Designing a minibinder against an actinomycete ester cyclase

This site on an ester cyclase from Actinomycetes posed a problem of mixed chemistry. Leucines, valines and a phenylalanine formed a hydrophobic patch, bordered by aspartate-rich loops, arginines and exposed backbone. A binder had to cover the greasy part while accommodating the polar groups around it.

Target sequence: MARLVRAGELEVSGEDQAEAATYFDTEKFRFHGADGFESDFAGLTAYFASVREAFDDRAIRRGIVVAEDDHLACQTWIEGTFAREFTQSPVGPLPPNGKRVVFDLINIFRFDDRGRLVEEWVRNDSRSLLRQLGAEGS

The starting design was a 75-residue minibinder: MTPEERARIEREAEEQAERVLAAARSAAEKGSPAGGHVVEEMLAMYASSNPPEAVERFREILEERGLDLSRYDFP

Backbone model:
């Protein structure tokens, strides 16, 4: 049973990380993030931990979803209130600014024959994100 | 619910239903297990991201256009 939506909610909320991992092939998984961020499953897990550490009242929602065979692309918004230091921001550690921040993303996901996530690409508008984080003039 | 909101719900539900139907046809033609899983993900994503009225309309369109929803874990 494929549960990409559930996996995303768990990564954003921080609940039941053992369940979240079951939706990935954690040994093969590769993540191609914005701004040159490249990681395996452990690296993606650490990144989401840094997001949870920095932001309160977090939420995730999806928009348009398109697909071709074993690939799925979608609009994603992850939002939260920037309340604590964001150590893994695009420019390194950033102090909080108390503002509502939206990660406005396009994702592409690739699945294996068992329905597990094996690869993901993410792109965003880095200028918009840095402005929201208070880093644009630095 | 306003008439404008109902019209938007109808349009968006139909658009996503057609994407699901196209993906399901492609997965069946290719005999692709991964493609079948992707169809289920598309269904789950719509159901989790939309109000009950939109999800019900989405289900109705898919059934009217021949998708066998009993094959999927879809509310």
């Amino acid at each position: 049973m494929a549960r990409l939506v559930r996996a995303g909610e768990l990564e954003v909320s921080g609940e039941d990380q053992a369940e979240a991992a079951t939706y990935f092939d954690t040994e093969k998984f590769r993540f191609h993030g914005a701004d040159g961020f490249e990681s395996d499953f452990a690296g993606l897990t650490a990144y989401f931990a840094s997001v949870r550490e920095a932001f309160d009242d977090r939420a995730i929602r999806r928009g348009i979803v398109v697909a071709e065979d074993d690939h799925l692309a979608c609009q994603t918004w992850i939002e939260g209130t920037f309340a604590r230091e964001f150590t893994q921001s695009p420019v390194g550690p950033l102090p909080p600014n108390g503002k509502r921040v939206v990660f406005d993303l396009i994702n592409i996901f690739r699945f294996d024959d068992r329905g597990r996530l094996v690869e993901e690409w993410v792109r965003n508008d880095s200028r918009s994100l840095l402005r929201q984080l208070g880093a644009e003039g630095s | 619910m306003t008439p404008e909101e109902r019209a938007r719900i109808e349009r968006e539900a139909e658009e996503q239903a057609e994407r699901v139907l196209a993906a399901a046809r492609s997965a069946a033609e290719k005999g692709s297990p991964a493609g079948g899983h992707v169809v289920e993900e598309m269904l789950a994503m719509y159901a989790s991201s939309n109000p009950p009225e939109a999800v019900e309309r989405f289900r109705e369109i898919l059934e009217e256009r021949g998708l066998d929803l009993s094959r999927y874990d879809f509310p």

All structures and outcomes here were computed rather than measured, with binding judged from the predicted interfaces. In the starting model, the binder's second helix lay across the target's Leu4, Val65, Leu72 and Phe111, while its first helix ran beside the strand carrying Val65. Each mutant was compared with the parent sequence, meaning the best design up to that point.

1. Alanine 34 to serine altered a second-helix residue that rested against the target's Asp70. The mutant came out behind in the prediction and was dropped. Serine kept that contact, but the binder's Ser32 lost its hydrogen bond to target Asp69, which paired with binder Lys30. The hydroxyl may have cost some desolvation without finding a partner.

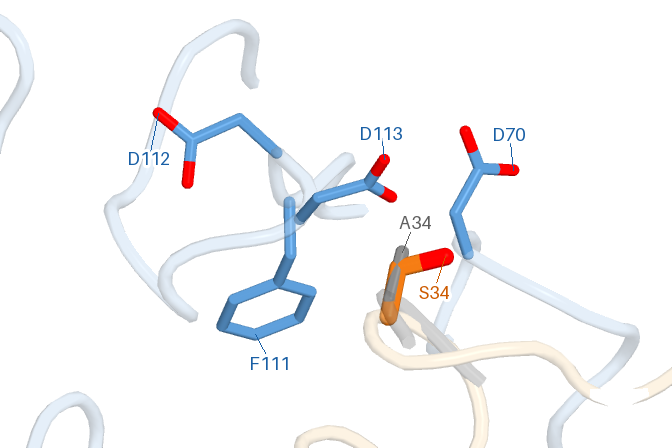
Alanine 34 to serine near target Asp70, Asp112 and Asp113, with the old side chain gray, the new one orange and target residues blue. The close-ups each come from a single predicted structure, whose polar contacts are dashed; the text follows the consensus of the predictions, so the two can differ.

2. Histidine 37 to leucine came with methionine 45 to arginine. The histidine had hydrogen-bonded to the target's Asp113 backbone, and the methionine had nestled among Leu4, Val5, Arg62, Val65, Leu72 and Cys74. The modelled interface deteriorated sharply. Leucine could not make the hydrogen bond, and arginine reached only the two valines. A charge probably suited this hydrophobic pocket poorly, though either substitution could have contributed.

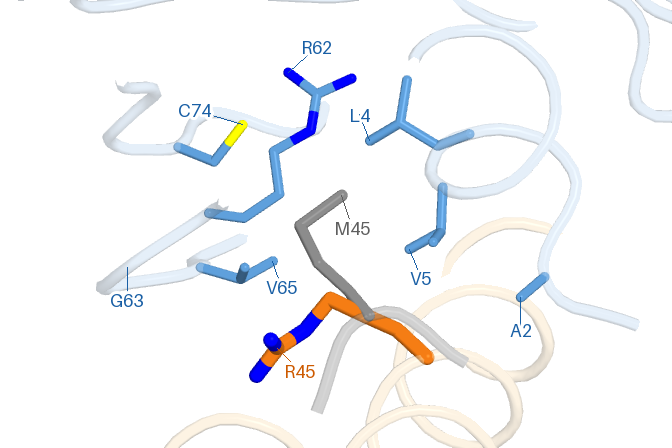
Methionine 45 to arginine, with target Leu4, Val5, Arg62, Val65 and Cys74.

3. Arginine 19 to lysine and serine 49 to alanine changed two marginal contacts, the first grazing target Ile64, Val65 and Val66, the second Arg62. The prediction was essentially unchanged, so the parent sequence stayed. Both new side chains remained at the fringe, where they presumably had little to gain or lose.

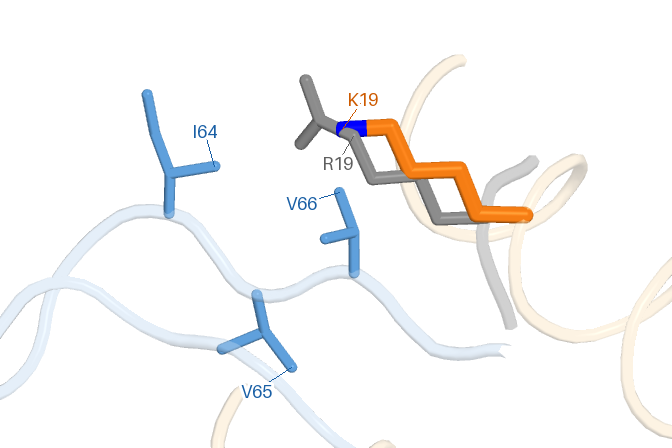
Arginine 19 to lysine beside target Ile64, Val65 and Val66.

4. Proline 33 to alanine was paired with valine 38 to tryptophan. Proline had leaned on the target's Asp113, and valine on Asp70, Leu72 and Phe111. This mutant fell behind in the prediction. Alanine made no lasting contact, tryptophan exchanged Leu72 for Ala67 and Asp69, and binder His37 lost its backbone hydrogen bond. The indole may have been too large for the valine's niche, but its effect could not be separated from that of removing proline.

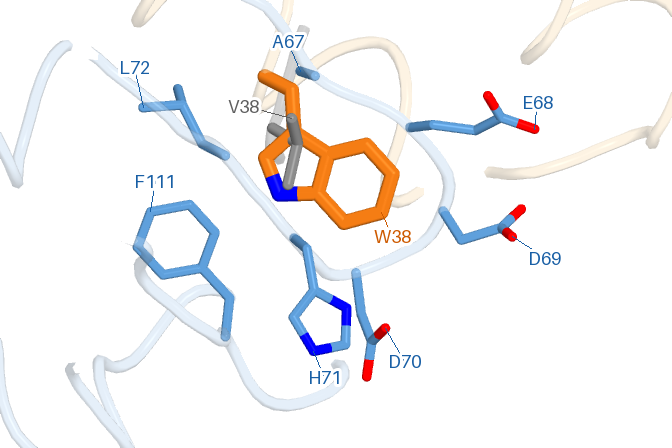
Valine 38 to tryptophan among target Ala67, Asp69, Asp70, Leu72 and Phe111.

5. Alanine 44 to asparagine replaced a second-helix methyl group that only brushed the target's Val5. The modelled interface improved, and the mutant became the parent sequence. Asparagine lay against target Ala2, binder Ser48 settled on Val5, and the backbone of binder Ala34 gained a hydrogen bond to Asp113. A longer polar side chain plausibly suited this edge, reaching the target's N-terminus while remaining compatible with water.

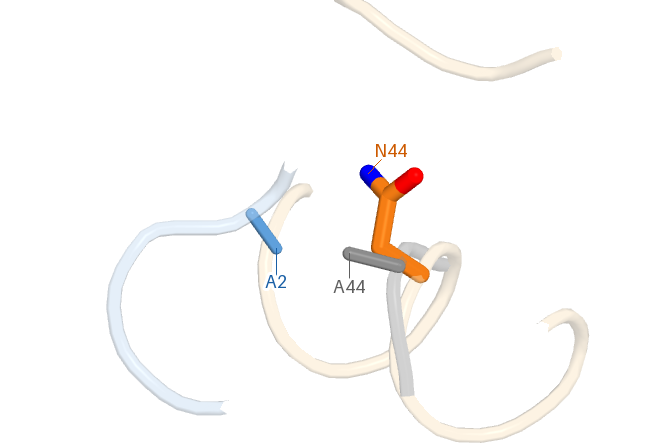
Alanine 44 to asparagine next to target Ala2.

6. Glycine 35 to alanine added a methyl group where the second helix just skimmed the target's Asp69. The mutant came out level in the prediction and was not retained. Alanine now touched Asp69, so there seemed to be room for a methyl, but little reward for setting one against an acidic residue.

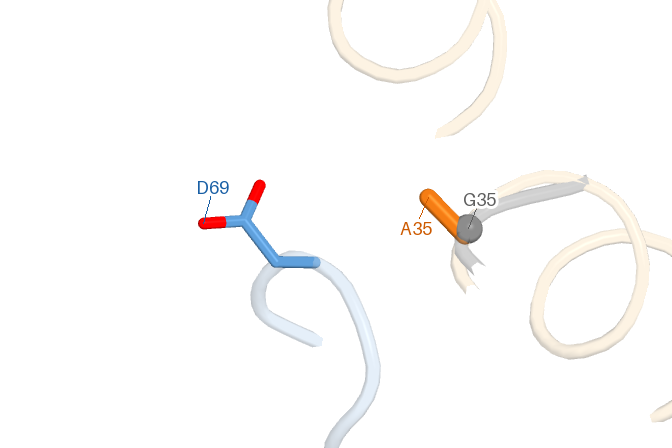
Glycine 35 to alanine facing target Asp69.

7. Glycine 35 to tyrosine put an aromatic ring at the same position beside target Asp69. The mutant came out far behind in the prediction. Tyrosine both contacted and hydrogen-bonded to Asp69, but the bond from the binder's Ala34 backbone to target Asp113 disappeared. Since alanine had been tolerated, the likely trouble was bulk, which may have shifted this end of the helix.

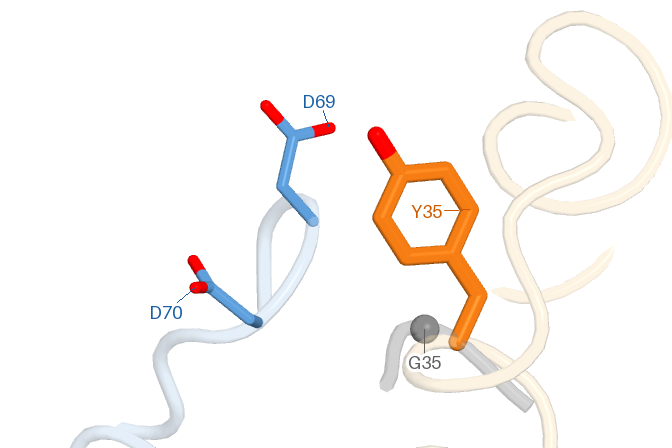
Glycine 35 to tyrosine near target Asp69 and Asp70.

8. Alanine 34 to glutamate was combined with glutamate 41 to aspartate. The alanine had sat against target Asp70, while the glutamate had bonded to the backbone of Arg3 and Leu4 and touched Ala2, Leu4 and Phe111. The modelled interface deteriorated badly. Asp41 preserved the hydrogen bonds but lost Ala2 and Phe111. Glu34 lay among the target's Asp70, Asp112 and Asp113, making charge repulsion a likely cause, although this mutant alone could not establish it.

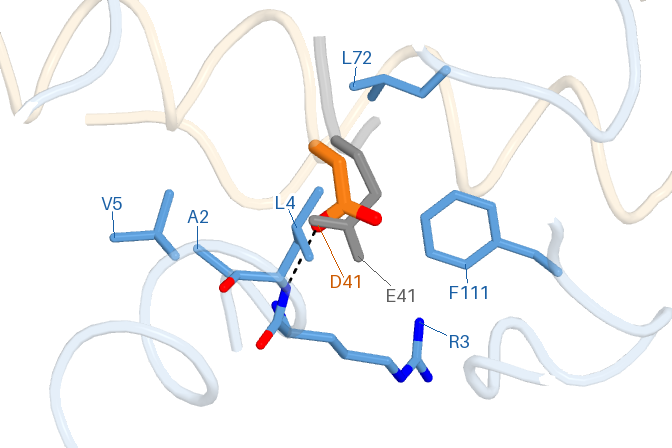
Glutamate 41 to aspartate, with target Ala2, Arg3, Leu4 and Phe111.

9. Serine 26 to glycine accompanied glutamate 41 to aspartate. The serine, in the first helix, had no persistent target contact, and the glutamate again started out bonded to the backbone of Arg3 and Leu4. The pair came out ahead in the prediction, and both joined Asn44 in the parent sequence. Glycine made no contact, and aspartate kept both backbone bonds. Binder Arg19 now met target Ile64, and binder Ser49 met Arg62. The shorter acid may have let the helix settle differently, but neither substitution was tested alone. The result did strengthen the case against Glu34 in the previous mutant.

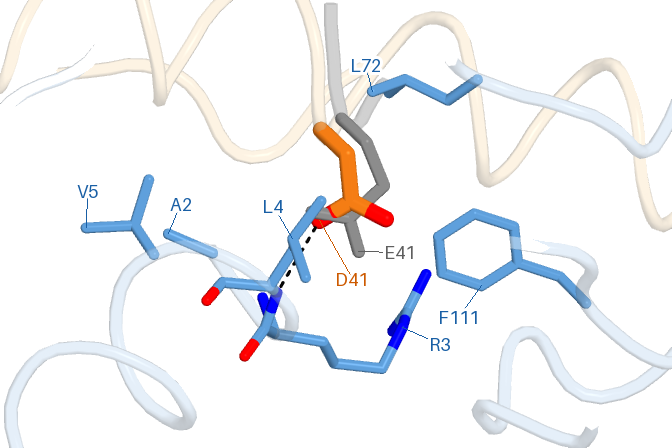
Glutamate 41 to aspartate beside target Arg3, Leu4 and Val5.

10. Methionine 45 to tyrosine changed the binder side chain enclosed by target Leu4, Val5, Arg62, Val65, Leu72 and Cys74. A large deterioration of the modelled interface followed. Tyrosine lost Leu4, Leu72 and Cys74, as arginine had, and the binder's Ser48 and Ser49 came away from the target. The pocket apparently needed a flexible, nonpolar chain that could enter where a rigid ring could not.

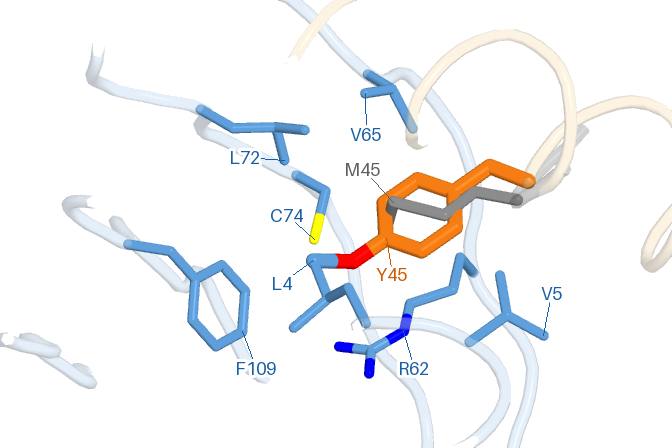
Tyrosine replacing methionine 45 near target Leu4, Val5, Val65, Leu72 and Cys74.

11. Arginine 19 to histidine was made with proline 33 to phenylalanine. Arginine had lain over the target's Ile64 and Val66, and proline against Asp113. The prediction barely moved, and neither was kept. Histidine held only Val66, while phenylalanine maintained the Asp113 contact. Both positions seemed tolerant, unless opposing effects had cancelled.

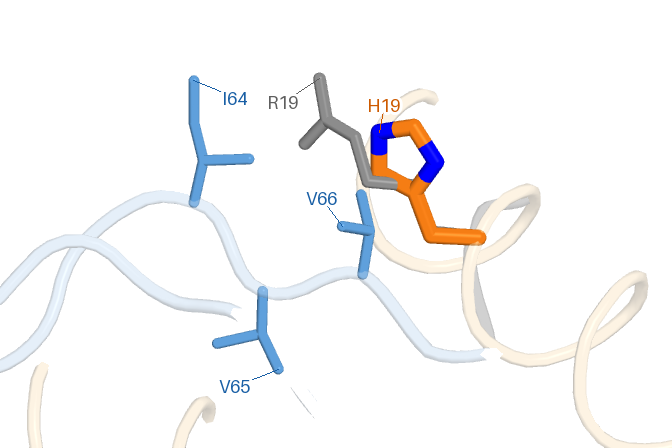
Arginine 19 to histidine along target Ile64, Val65 and Val66.

12. Arginine 19 to lysine came with histidine 37 to tyrosine. The arginine had covered target Ile64 and Val66, and the histidine had by now bonded to Arg3 as well as the Asp113 backbone. The mutant finished behind in the prediction. Lysine kept only Val66, and tyrosine lay against Arg3, Asp113, Arg114 and Gly115 without either hydrogen bond. Given the earlier tolerance at position 19, losing the imidazole's bonds was the likelier explanation, consistent with the Leu37 mutant.

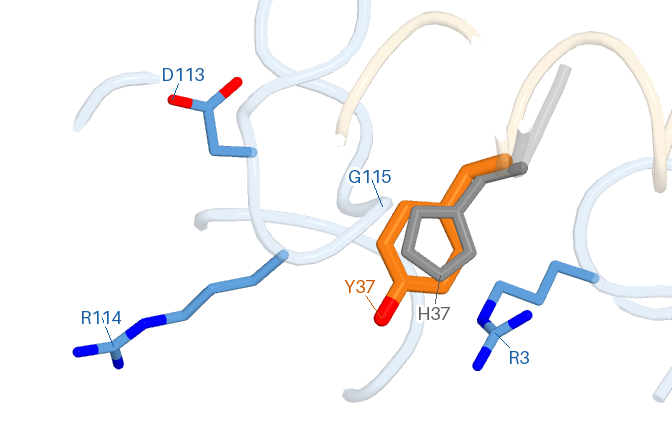
Histidine 37 to tyrosine among target Arg3, Asp113, Arg114 and Gly115.

13. Arginine 19 to lysine and alanine 23 to glycine both lay in the first helix, where arginine contacted target Ile64 and Val66 and alanine lightly touched Ala67. The modelled interface deteriorated steeply. Lysine kept both contacts and glycine made none, so the contacts hardly explained the drop. A second glycine close to Gly26 may have weakened the helix, though that substitution was not isolated.

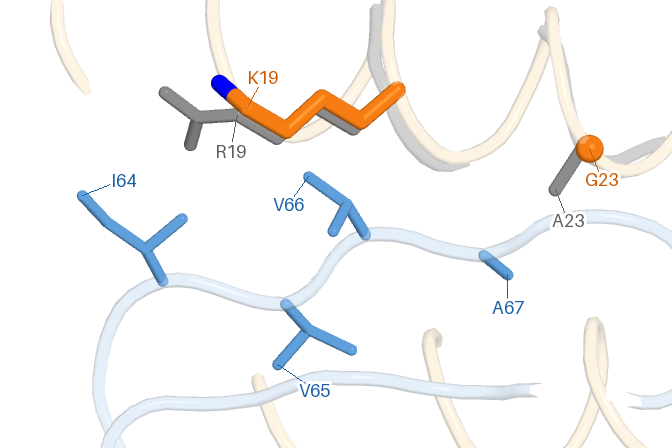
Arginine 19 to lysine and alanine 23 to glycine, opposite target Ile64, Val66 and Ala67.

14. Methionine 42 to valine shortened a second-helix side chain that stretched along the target's Val65, Val66 and Ala67. The mutant came out behind in the prediction. Valine touched Val65 and Leu72 but gave up Val66 and Ala67, and binder Gln16 and Arg19 lost contacts with the same strand. The short, branched chain probably could not span this surface.

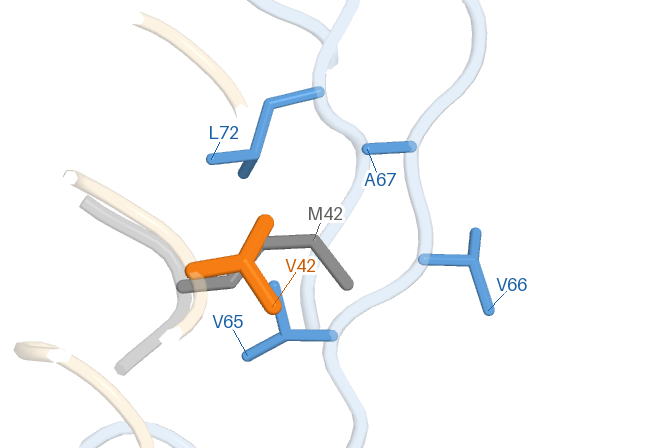
Methionine 42 to valine, with target Val65, Val66, Ala67 and Leu72.

15. Methionine 42 to glutamine was paired with asparagine 44 to serine, changing the residues that covered target Val65 to Ala67 and Ala2, respectively. The modelled interface deteriorated. Serine still touched Ala2, and glutamine bonded to the Val65 backbone but, like valine, lost Val66 and Ala67. The hydrogen bond probably did not repay the lost nonpolar contact, although serine may have shared responsibility.

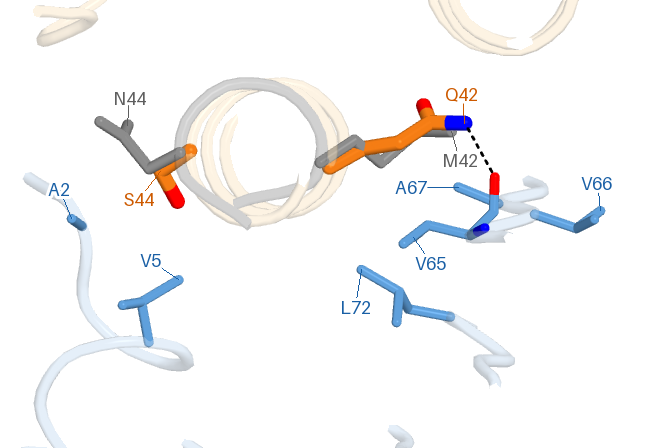
Methionine 42 to glutamine and asparagine 44 to serine, near target Ala2, Val65, Val66 and Ala67.

16. Glutamine 16 to leucine replaced a first-helix amide that touched the target's Val65 and hydrogen-bonded to its backbone. The prediction placed this mutant behind the parent sequence. Leucine kept the contact and binder Arg19 took over the backbone bond, but Arg19 left Ile64 and binder Met42 lost Val65 and Val66. Glutamine seemed to satisfy the strand's edge while leaving its neighbours free to pack.

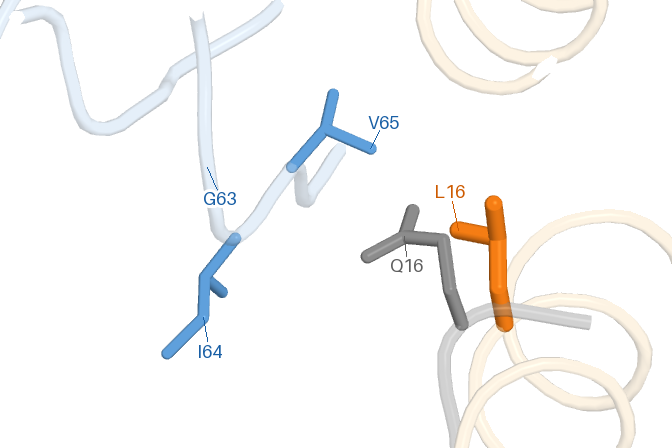
Glutamine 16 to leucine beside target Gly63, Ile64 and Val65.

The best design was mutant 9, which carried serine 26 to glycine, glutamate 41 to aspartate and alanine 44 to asparagine. It came out ahead of the starting design in the prediction, with a confidently modelled interface.

Final sequence: MTPEERARIEREAEEQAERVLAAARGAAEKGSPAGGHVVEDMLNMYASSNPPEAVERFREILEERGLDLSRYDFP

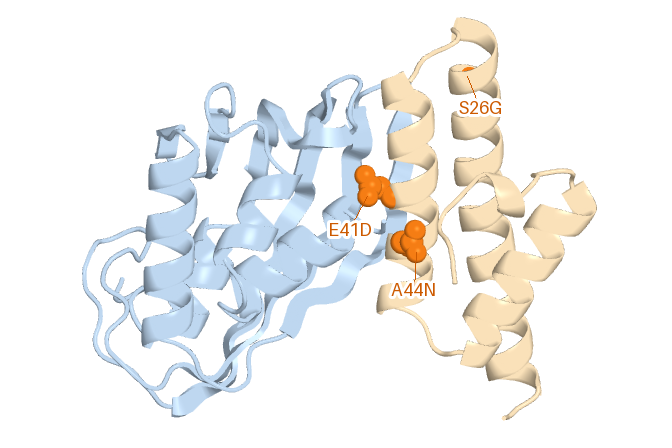
The final complex, with the target pale blue, the binder pale orange and side chains that differ from the start as orange spheres.

For this target, the predictions favored a hydrophobic centre ringed by well-placed polar groups. Flexible, nonpolar Met45 filled the pocket at target Leu4, Leu72 and Cys74, Met42 covered Val65 to Ala67, and compact Val38 met Leu72 and Phe111. Around them, the favored binder offered hydrogen bonds to exposed target backbone: Gln16 to Val65, His37 to Asp113, and an acid at position 41 to Arg3 and Leu4. Asparagine suited the edge at position 44, while positions 19 and 33 appeared more permissive.

The predictions argued against polar or acidic replacements for the binder's Ala34, bulk at position 35, and short, polar or aromatic substitutes for the methionines where these were tried. Less certainly, they also disfavored tryptophan at 38, glycine at 23 and the loss of His37. A new hydrogen bond was not enough to improve the modelled interface when the surrounding fit suffered.